The starting design is a minibinder of 81 residues that rests its first and third helices against the large ribosomal subunit protein uL11A. Binding is not assayed here: every structure and outcome is a computed prediction.

Target sequence: MPPKFDPNEVKYLYLRAVGGEVGASAALAPKIGPLGLSPKKVGEDIAKATKEFKGIKVTVQLKIQNRQAAASVVPSASSLVITALKEPPRDRKKDKNVKHSGNIQLDEIIEIARQMRDKSFGRTLASVTKEILGTAQSVGCRVDFKNPHDIIEGINAGEIEIPEN

Starting binder: GVERQKRMLALINRFEEEGDRLFRENPNATKEEFQAIVNKYKRLLRALIENPEDYDFLEMNDSVGKDIAEKFEVEGWEEEQ

Predicted starting complex, target first:
């Protein structure tokens, strides 16, 4: 008879964290304590894994197997676009309608699409890339110094080629 | 399974994008308009729930919603149900 709990089974737990901050959220301890994991150690691992997103709220994936947890970031498309612009965080109270006016290379957008592929409904890299371009349009930045919508149209017309992988 | 969790994560990502877009494109968007988006994605997530751990994605949807409301300073948002 197989046991109800298989320690070799991979479990995924998802939570929100502020990048680079050490500490366990109130929701973390009840979920990982029964699995034999230290909320303090997992919190430190999360802070380390999210250091590139310091001060930004991000989704973290915990891959749990054999009473060990590996933390990794599941960033949103908008957070990846904004991070690629390399702009400092802004005080929303002073700048309510913040639009990002920078530029991102299309190759960087494609790389963001690769990172987002497993978390997207798009079936091709081109389709996911168009989703990221839509995010760039909403953020207000340019891509290859063009309006992202124009690049989407170029992809649809076959004038701009996106790698299959 | 793993495939169901990928679909739920994709819904969370789409929710975050749609919520952000609402306020970036419509600075005067109301909390009721945002609540409608929250409710839409909660219904989609509930339709995929099969195991107790899947409810974590409802909690995540709520957490993402709180982060968006805080980011765009949406007044009175703490009344999510």
């Amino acid at each position: 008879m197989p046991p109800k709990f298989d320690p070799n089974e991979v479990k995924y737990l998802y939570l929100r964290a502020v990048g680079g901050e050490v500490g366990a959220s109130a929701a973390l301890a009840p979920k990982i304590g029964p699995l034999g994991l230290s909320p303090k150690k997992v919190g430190e691992d999360i802070a380390k894994a999210t250091k590139e997103f310091k001060g930004i709220k991000v989704t973290v994936q915990l891959k749990i197997q054999n009473r060990q947890a590996a933390a990794s970031v599941v960033p949103s498309a908008s957070s990846l676009v904004i991070t690629a612009l390399k702009e400092p965080p802004r005080d929303r109270k002073k700048d309510k309608n913040v639009k990002h006016s920078g530029n991102i290379q299309l190759d960087e957008i494609i790389e963001i699409a690769r990172q987002m592929r497993d978390k997207s409904f798009g079936r091709t890299l081109a389709s996911v890339t168009k989703e990221i371009l839509g995010t760039a349009q909403s953020v207000g930045c340019r891509v290859d110094f063009k309006n992202p919508h124009d690049i989407i149209e170029g992809i649809n017309a076959g004038e701009i080629e996106i790698p299959e992988n | 399974g793993v495939e169901r969790q990928k679909r739920m994560l994709a819904l969370i990502n789409r929710f975050e994008e749609e919520g952000d877009r609402l306020f970036r494109e419509n600075p005067n968007a109301t909390k009721e308009e945002f609540q409608a988006i929250v409710n839409k994605y909660k219904r989609l997530l509930r339709a995929l729930i099969e195991n107790p751990e899947d409810y974590d994605f409802l909690e995540m949807n709520d957490s993402v919603g709180k982060d968006i409301a805080e980011k765009f300073e949406v007044e009175g948002w703490e009344e999510e149900q």

The binder's first helix runs from the target's strand residues Tyr14 and Arg16 toward the helical surface around Ala77 and Thr135. Its third helix lies over the same strand, with acidic side chains facing target Lys31, Arg16 and Lys57. Each design is compared with the parent sequence, the best one so far.

The first design is Leu9Tyr + Asp67Asn. Leu9 packs on target Tyr14, and Asp67 forms salt bridges with target Arg16 and Lys57. The pair yields a binder predicted to grip far less firmly, with no reliable placement on the target. Added bulk, lost charge or both could be responsible.

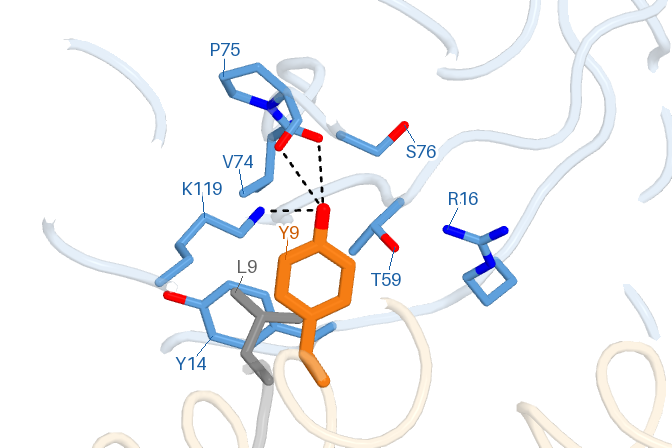
Leu9Tyr near target Tyr14 and Val74, with the old side chain gray, the new one orange and target residues blue. Throughout, dashed lines are the polar contacts of just the one model drawn; the text goes by what most predictions agree on, which may be fewer bonds.

Arg24Asn changes a first-helix residue that hydrogen-bonds to the backbone of target Lys99. Predicted affinity stays about the same, and the parent is retained. Asn24 bonds to target Arg90 instead, so one polar contact may simply replace another.

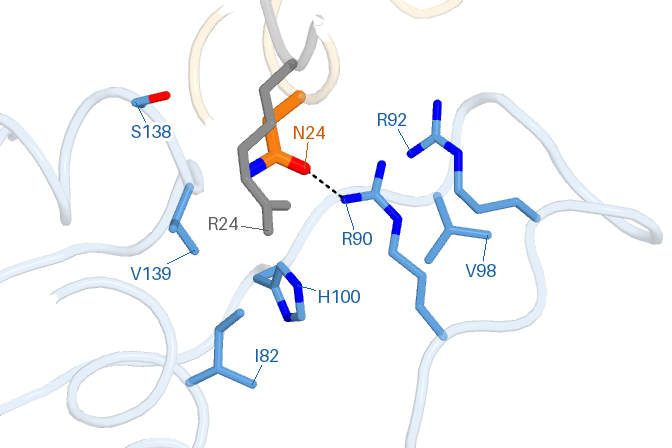
Arg24Asn with target Arg90, Arg92 and Ser138.

Arg14Ser shortens a first-helix side chain that lies against target Phe121. In the model, the binder is no more or less sticky, and the substitution is set aside. Ser14 finds no lasting partner and the binder shifts, losing its salt bridges to target Lys31 but gaining hydrogen bonds to Ser138 and the Tyr14 backbone. These changes plausibly offset each other.

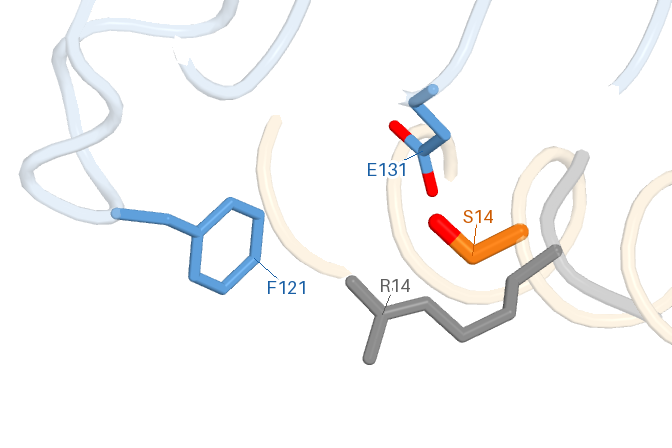
Arg14Ser with target Phe121 and Glu131.

Asn13Asp puts a charge on a first-helix residue that only grazes target Met116 and Lys119. It makes predicted binding stronger and enters the parent sequence. Asp13 merely brushes target Ser76, but the binder moves so that its Met60 gains packing on target Leu15 and Arg16, while Asp67 loses its salt bridge to target Arg16 and Glu70 its bridge to Lys57. The benefit may lie in the new seating, since Asp13's own contact explains little.

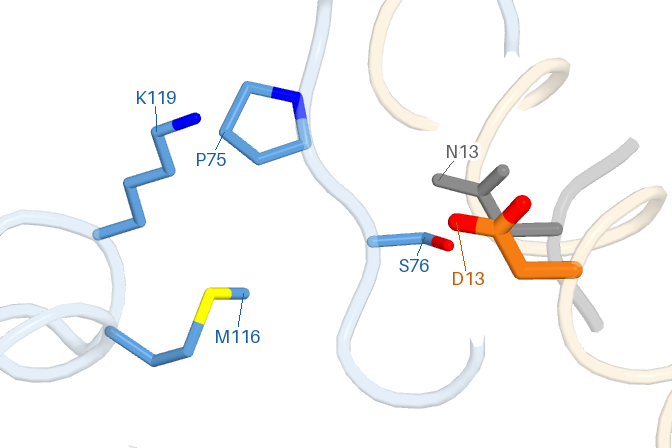
Asn13Asp with target Ser76, Met116 and Lys119.

Met60Leu alters the third-helix residue now resting on target Tyr14, Leu15 and Arg16. With it in place, computed binding is stronger, and this design becomes the parent. Leu60 keeps those contacts and adds target Thr59. The binder shifts again, and Asp13 now packs on target Ser76 and hydrogen-bonds to the Ala77 backbone. Branched, less flexible leucine probably fits this strand surface more snugly than methionine.

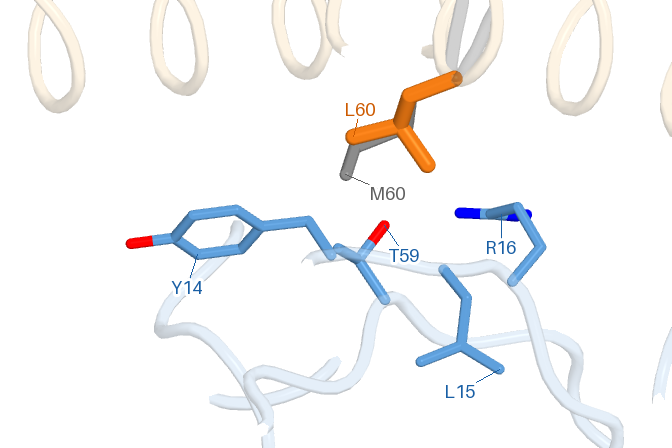
Met60Leu with target Tyr14, Leu15, Arg16 and Thr59.

Gln5Ala + Glu17Asp trims two first-helix residues: Gln5 skims target Tyr12 and Tyr14, and Glu17 packs on target Ala77. The predictions make this a major setback, with no dependable bound arrangement. Aspartate has less reach than glutamate and favors helices less, but its effect cannot be separated from that of Ala5.

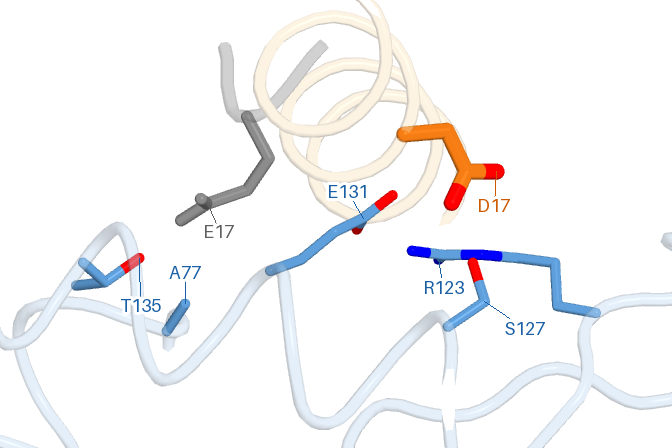
Glu17Asp with target Ala77, Glu131 and Thr135.

Val2Gln, at the start of the first helix, replaces a residue with no persistent target contact. It yields a binder expected to grip about as firmly, and the parent stands. Gln2 also stays clear of the target, which probably explains the indifference.

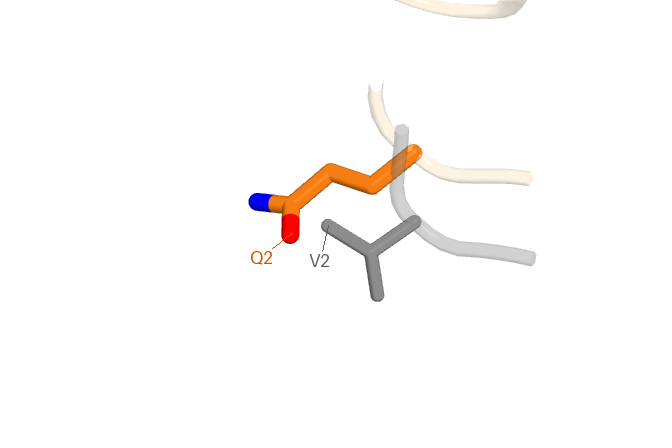
Val2Gln, with no target residue near enough to draw.

Glu17Ile + Leu60Ala changes both the residue on target Ala77 and the one spanning target Tyr14, Leu15, Arg16 and Thr59. Predicted affinity drops sharply, and the model cannot place the binder with confidence. Alanine would give up much of leucine's packing, and isoleucine branches close to the helix backbone, so either could contribute.

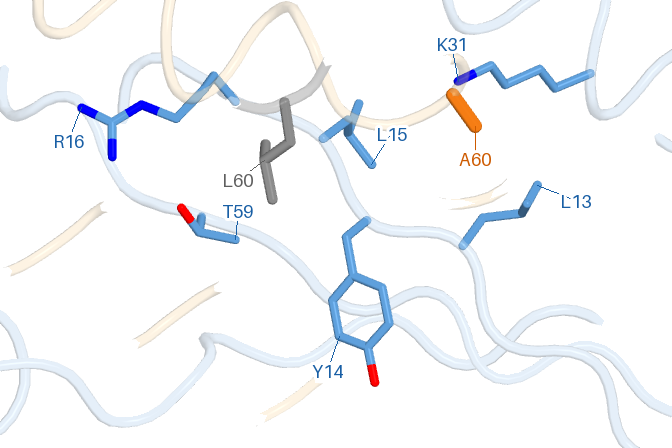
Leu60Ala with target Tyr14, Leu15, Arg16 and Thr59.

In Glu17Met + Phe72Tyr, the old Glu17 again sits on target Ala77, while Phe72, in the third helix, has no stable contact in this parent. The pair renders the modelled binder far stickier, and both substitutions are carried forward. Met17 packs on target Ala77 and Glu131, Tyr72 lightly touches target Ser138, and binder Arg24 gains a hydrogen bond to the backbone of target Gly134. Binder Arg21 loses a salt bridge to Glu131. Methionine may supply reach without placing a negative charge beside Glu131, although neither substitution is tested alone.

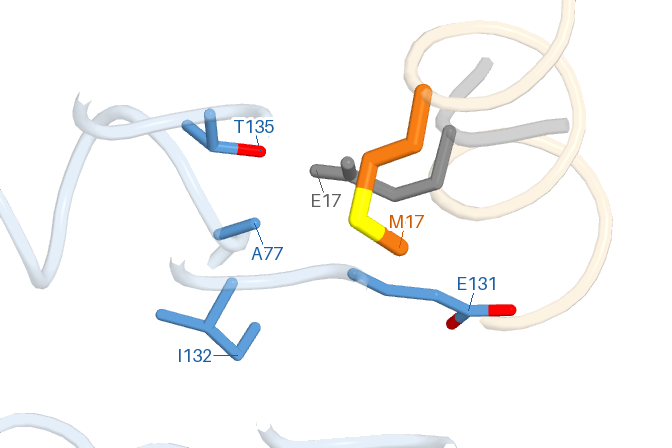
Glu17Met with target Ala77, Glu131, Ile132 and Thr135.

Asp67Tyr replaces the third-helix acid that, in the new parent, pairs with both target Arg16 and Lys57. It makes predicted binding weaker and is dropped. Tyr67 still packs on Lys57 but cannot form salt bridges, and neighboring binder Glu70 loses its own bridge to that lysine. This basic patch appears to prefer negative charge, consistent with the earlier design containing Asp67Asn.

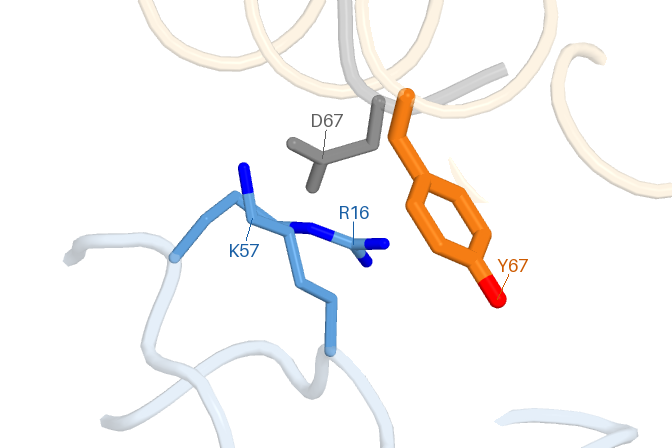
Asp67Tyr with target Arg16 and Lys57.

Arg24Val removes a side chain that now packs on target Gly134 and Gln137 and hydrogen-bonds to Ser138 and the Gly134 backbone. With valine in place, modelled binding is weaker, so arginine stays. Val24 scarcely reaches Gln137, and binder Asp20 loses its hydrogen bond to Ser138. Asparagine was tolerated here earlier, perhaps because it can hydrogen-bond, or because Arg24 had not yet settled against this target helix.

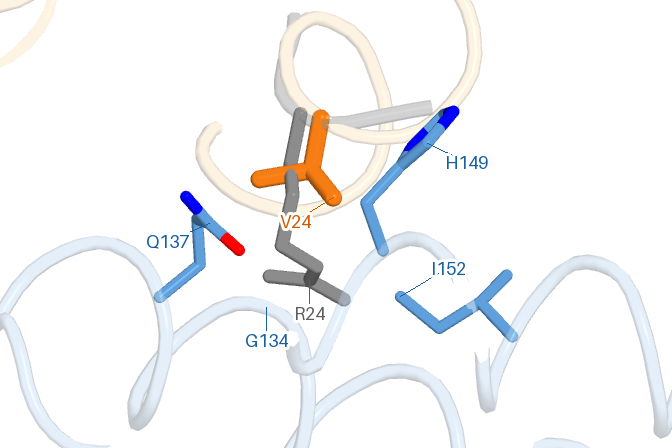
Arg24Val with target Gly134 and Gln137.

Leu9Phe enlarges the residue packed against target Tyr14 and Val74. It is likely a setback for predicted binding and is not kept. Phe9 touches the same partners, and binder Gln5 even gains a hydrogen bond to Tyr14, so the contacts do not explain the loss. A rigid ring may fit poorly here, which would also accord with the design containing Leu9Tyr.

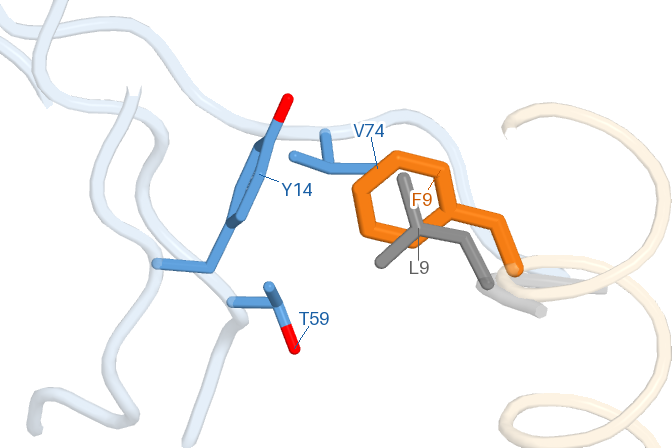
Leu9Phe with target Tyr14, Thr59 and Val74.

Asp56Glu + Tyr72Glu changes two lightly engaged third-helix residues, Asp56 near target Leu13 and Lys31, and Tyr72 near target Ser138. The result is a binder predicted to grip far less firmly, with no convincing docked position. Such faint contacts do not account for so large an effect. Losing the aromatic ring might disturb the binder's own packing, but the two substitutions remain confounded.

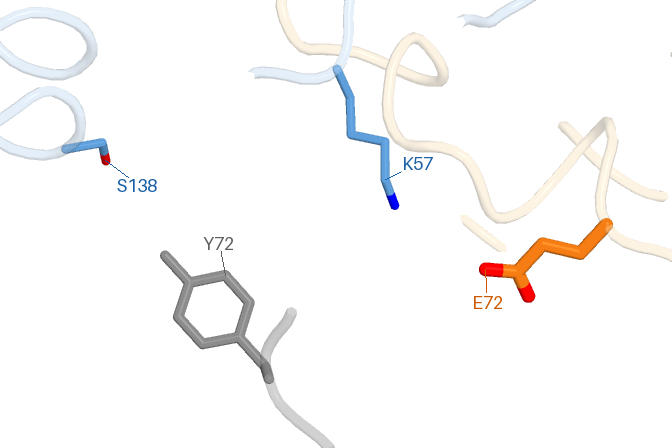
Tyr72Glu with target Lys57 and Ser138.

Asp20Ser replaces a first-helix residue that hydrogen-bonds to target Ser138. Predicted affinity goes down, and the parent is unchanged. Ser20 holds no steady contact, presumably because its hydroxyl is a shorter, weaker acceptor than the carboxylate.

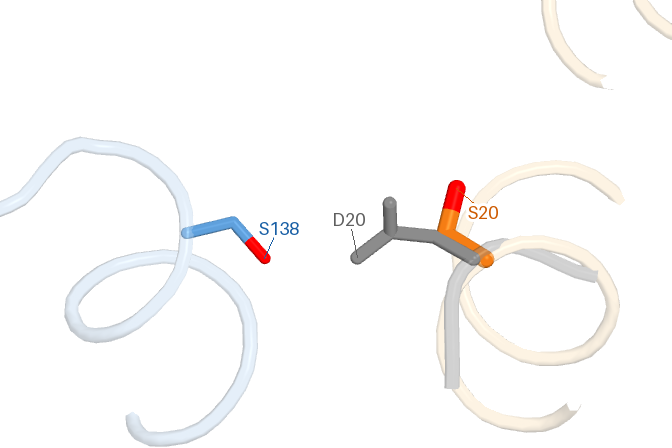
Asp20Ser with target Ser138.

Glu16Arg reverses the charge of a first-helix residue that forms a salt bridge with target Arg16. In the model the binder becomes far less sticky, and the substitution is rejected. The two arginines now lie close together, binder Leu60 loses contact with target Thr59, and binder Glu70 loses its bridge to target Lys57. Trading attraction for repulsion probably outweighs the new contacts made by binder Val2 and Ser63.

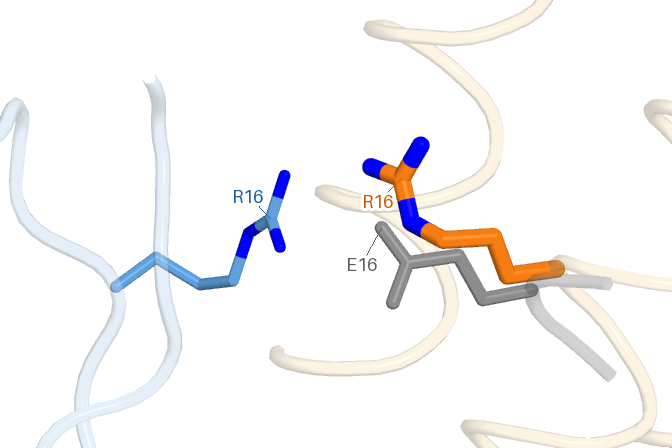
Glu16Arg beside target Arg16.

The best design overall carries Asn13Asp + Glu17Met + Met60Leu + Phe72Tyr. It is predicted to bind far better than the start, with a confidently modelled interface.

Final binder: GVERQKRMLALIDRFEMEGDRLFRENPNATKEEFQAIVNKYKRLLRALIENPEDYDFLELNDSVGKDIAEKYEVEGWEEEQ

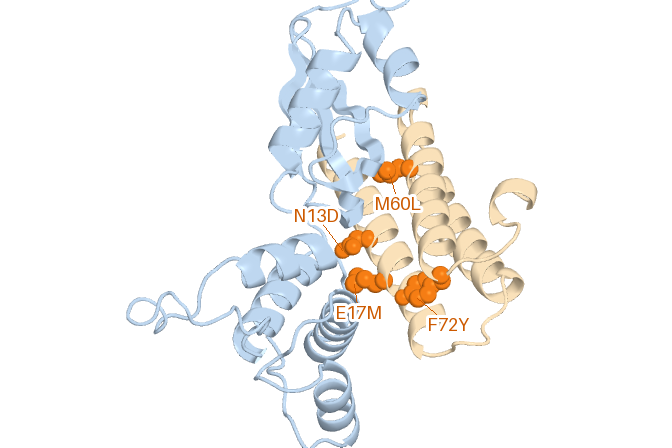
The final complex, with the target pale blue, the binder pale orange and the side chains that differ from the start as orange spheres.

Against this target, the predictions favor aliphatic packing bordered by acidic residues. Binder Leu9 and Leu60 cover the strand surface around target Tyr14, joined by Phe57. Binder Glu16 and Asp67 meet target Arg16, while Asp67 and Glu70 meet Lys57. On the target's helical side, the favored residues are binder Asp13 beside Ser76 and Ala77, Asp20 accepting a hydrogen bond from Ser138, and a long hydrogen-bond donor, Arg24, along Gly134 and Gln137. A flexible, uncharged Met17 over target Ala77 and Glu131 is favored together with Tyr72.

The predictions disfavor positive charge at binder position 16, loss of the acid at 20 or 67, an aromatic ring at 9, and a short nonpolar residue at 24. Aspartate or isoleucine at 17, alanine at 60 and glutamate at 72 also warrant caution, though each appears only in a paired substitution. Positions 2 and 14 tolerate the polar replacements tried.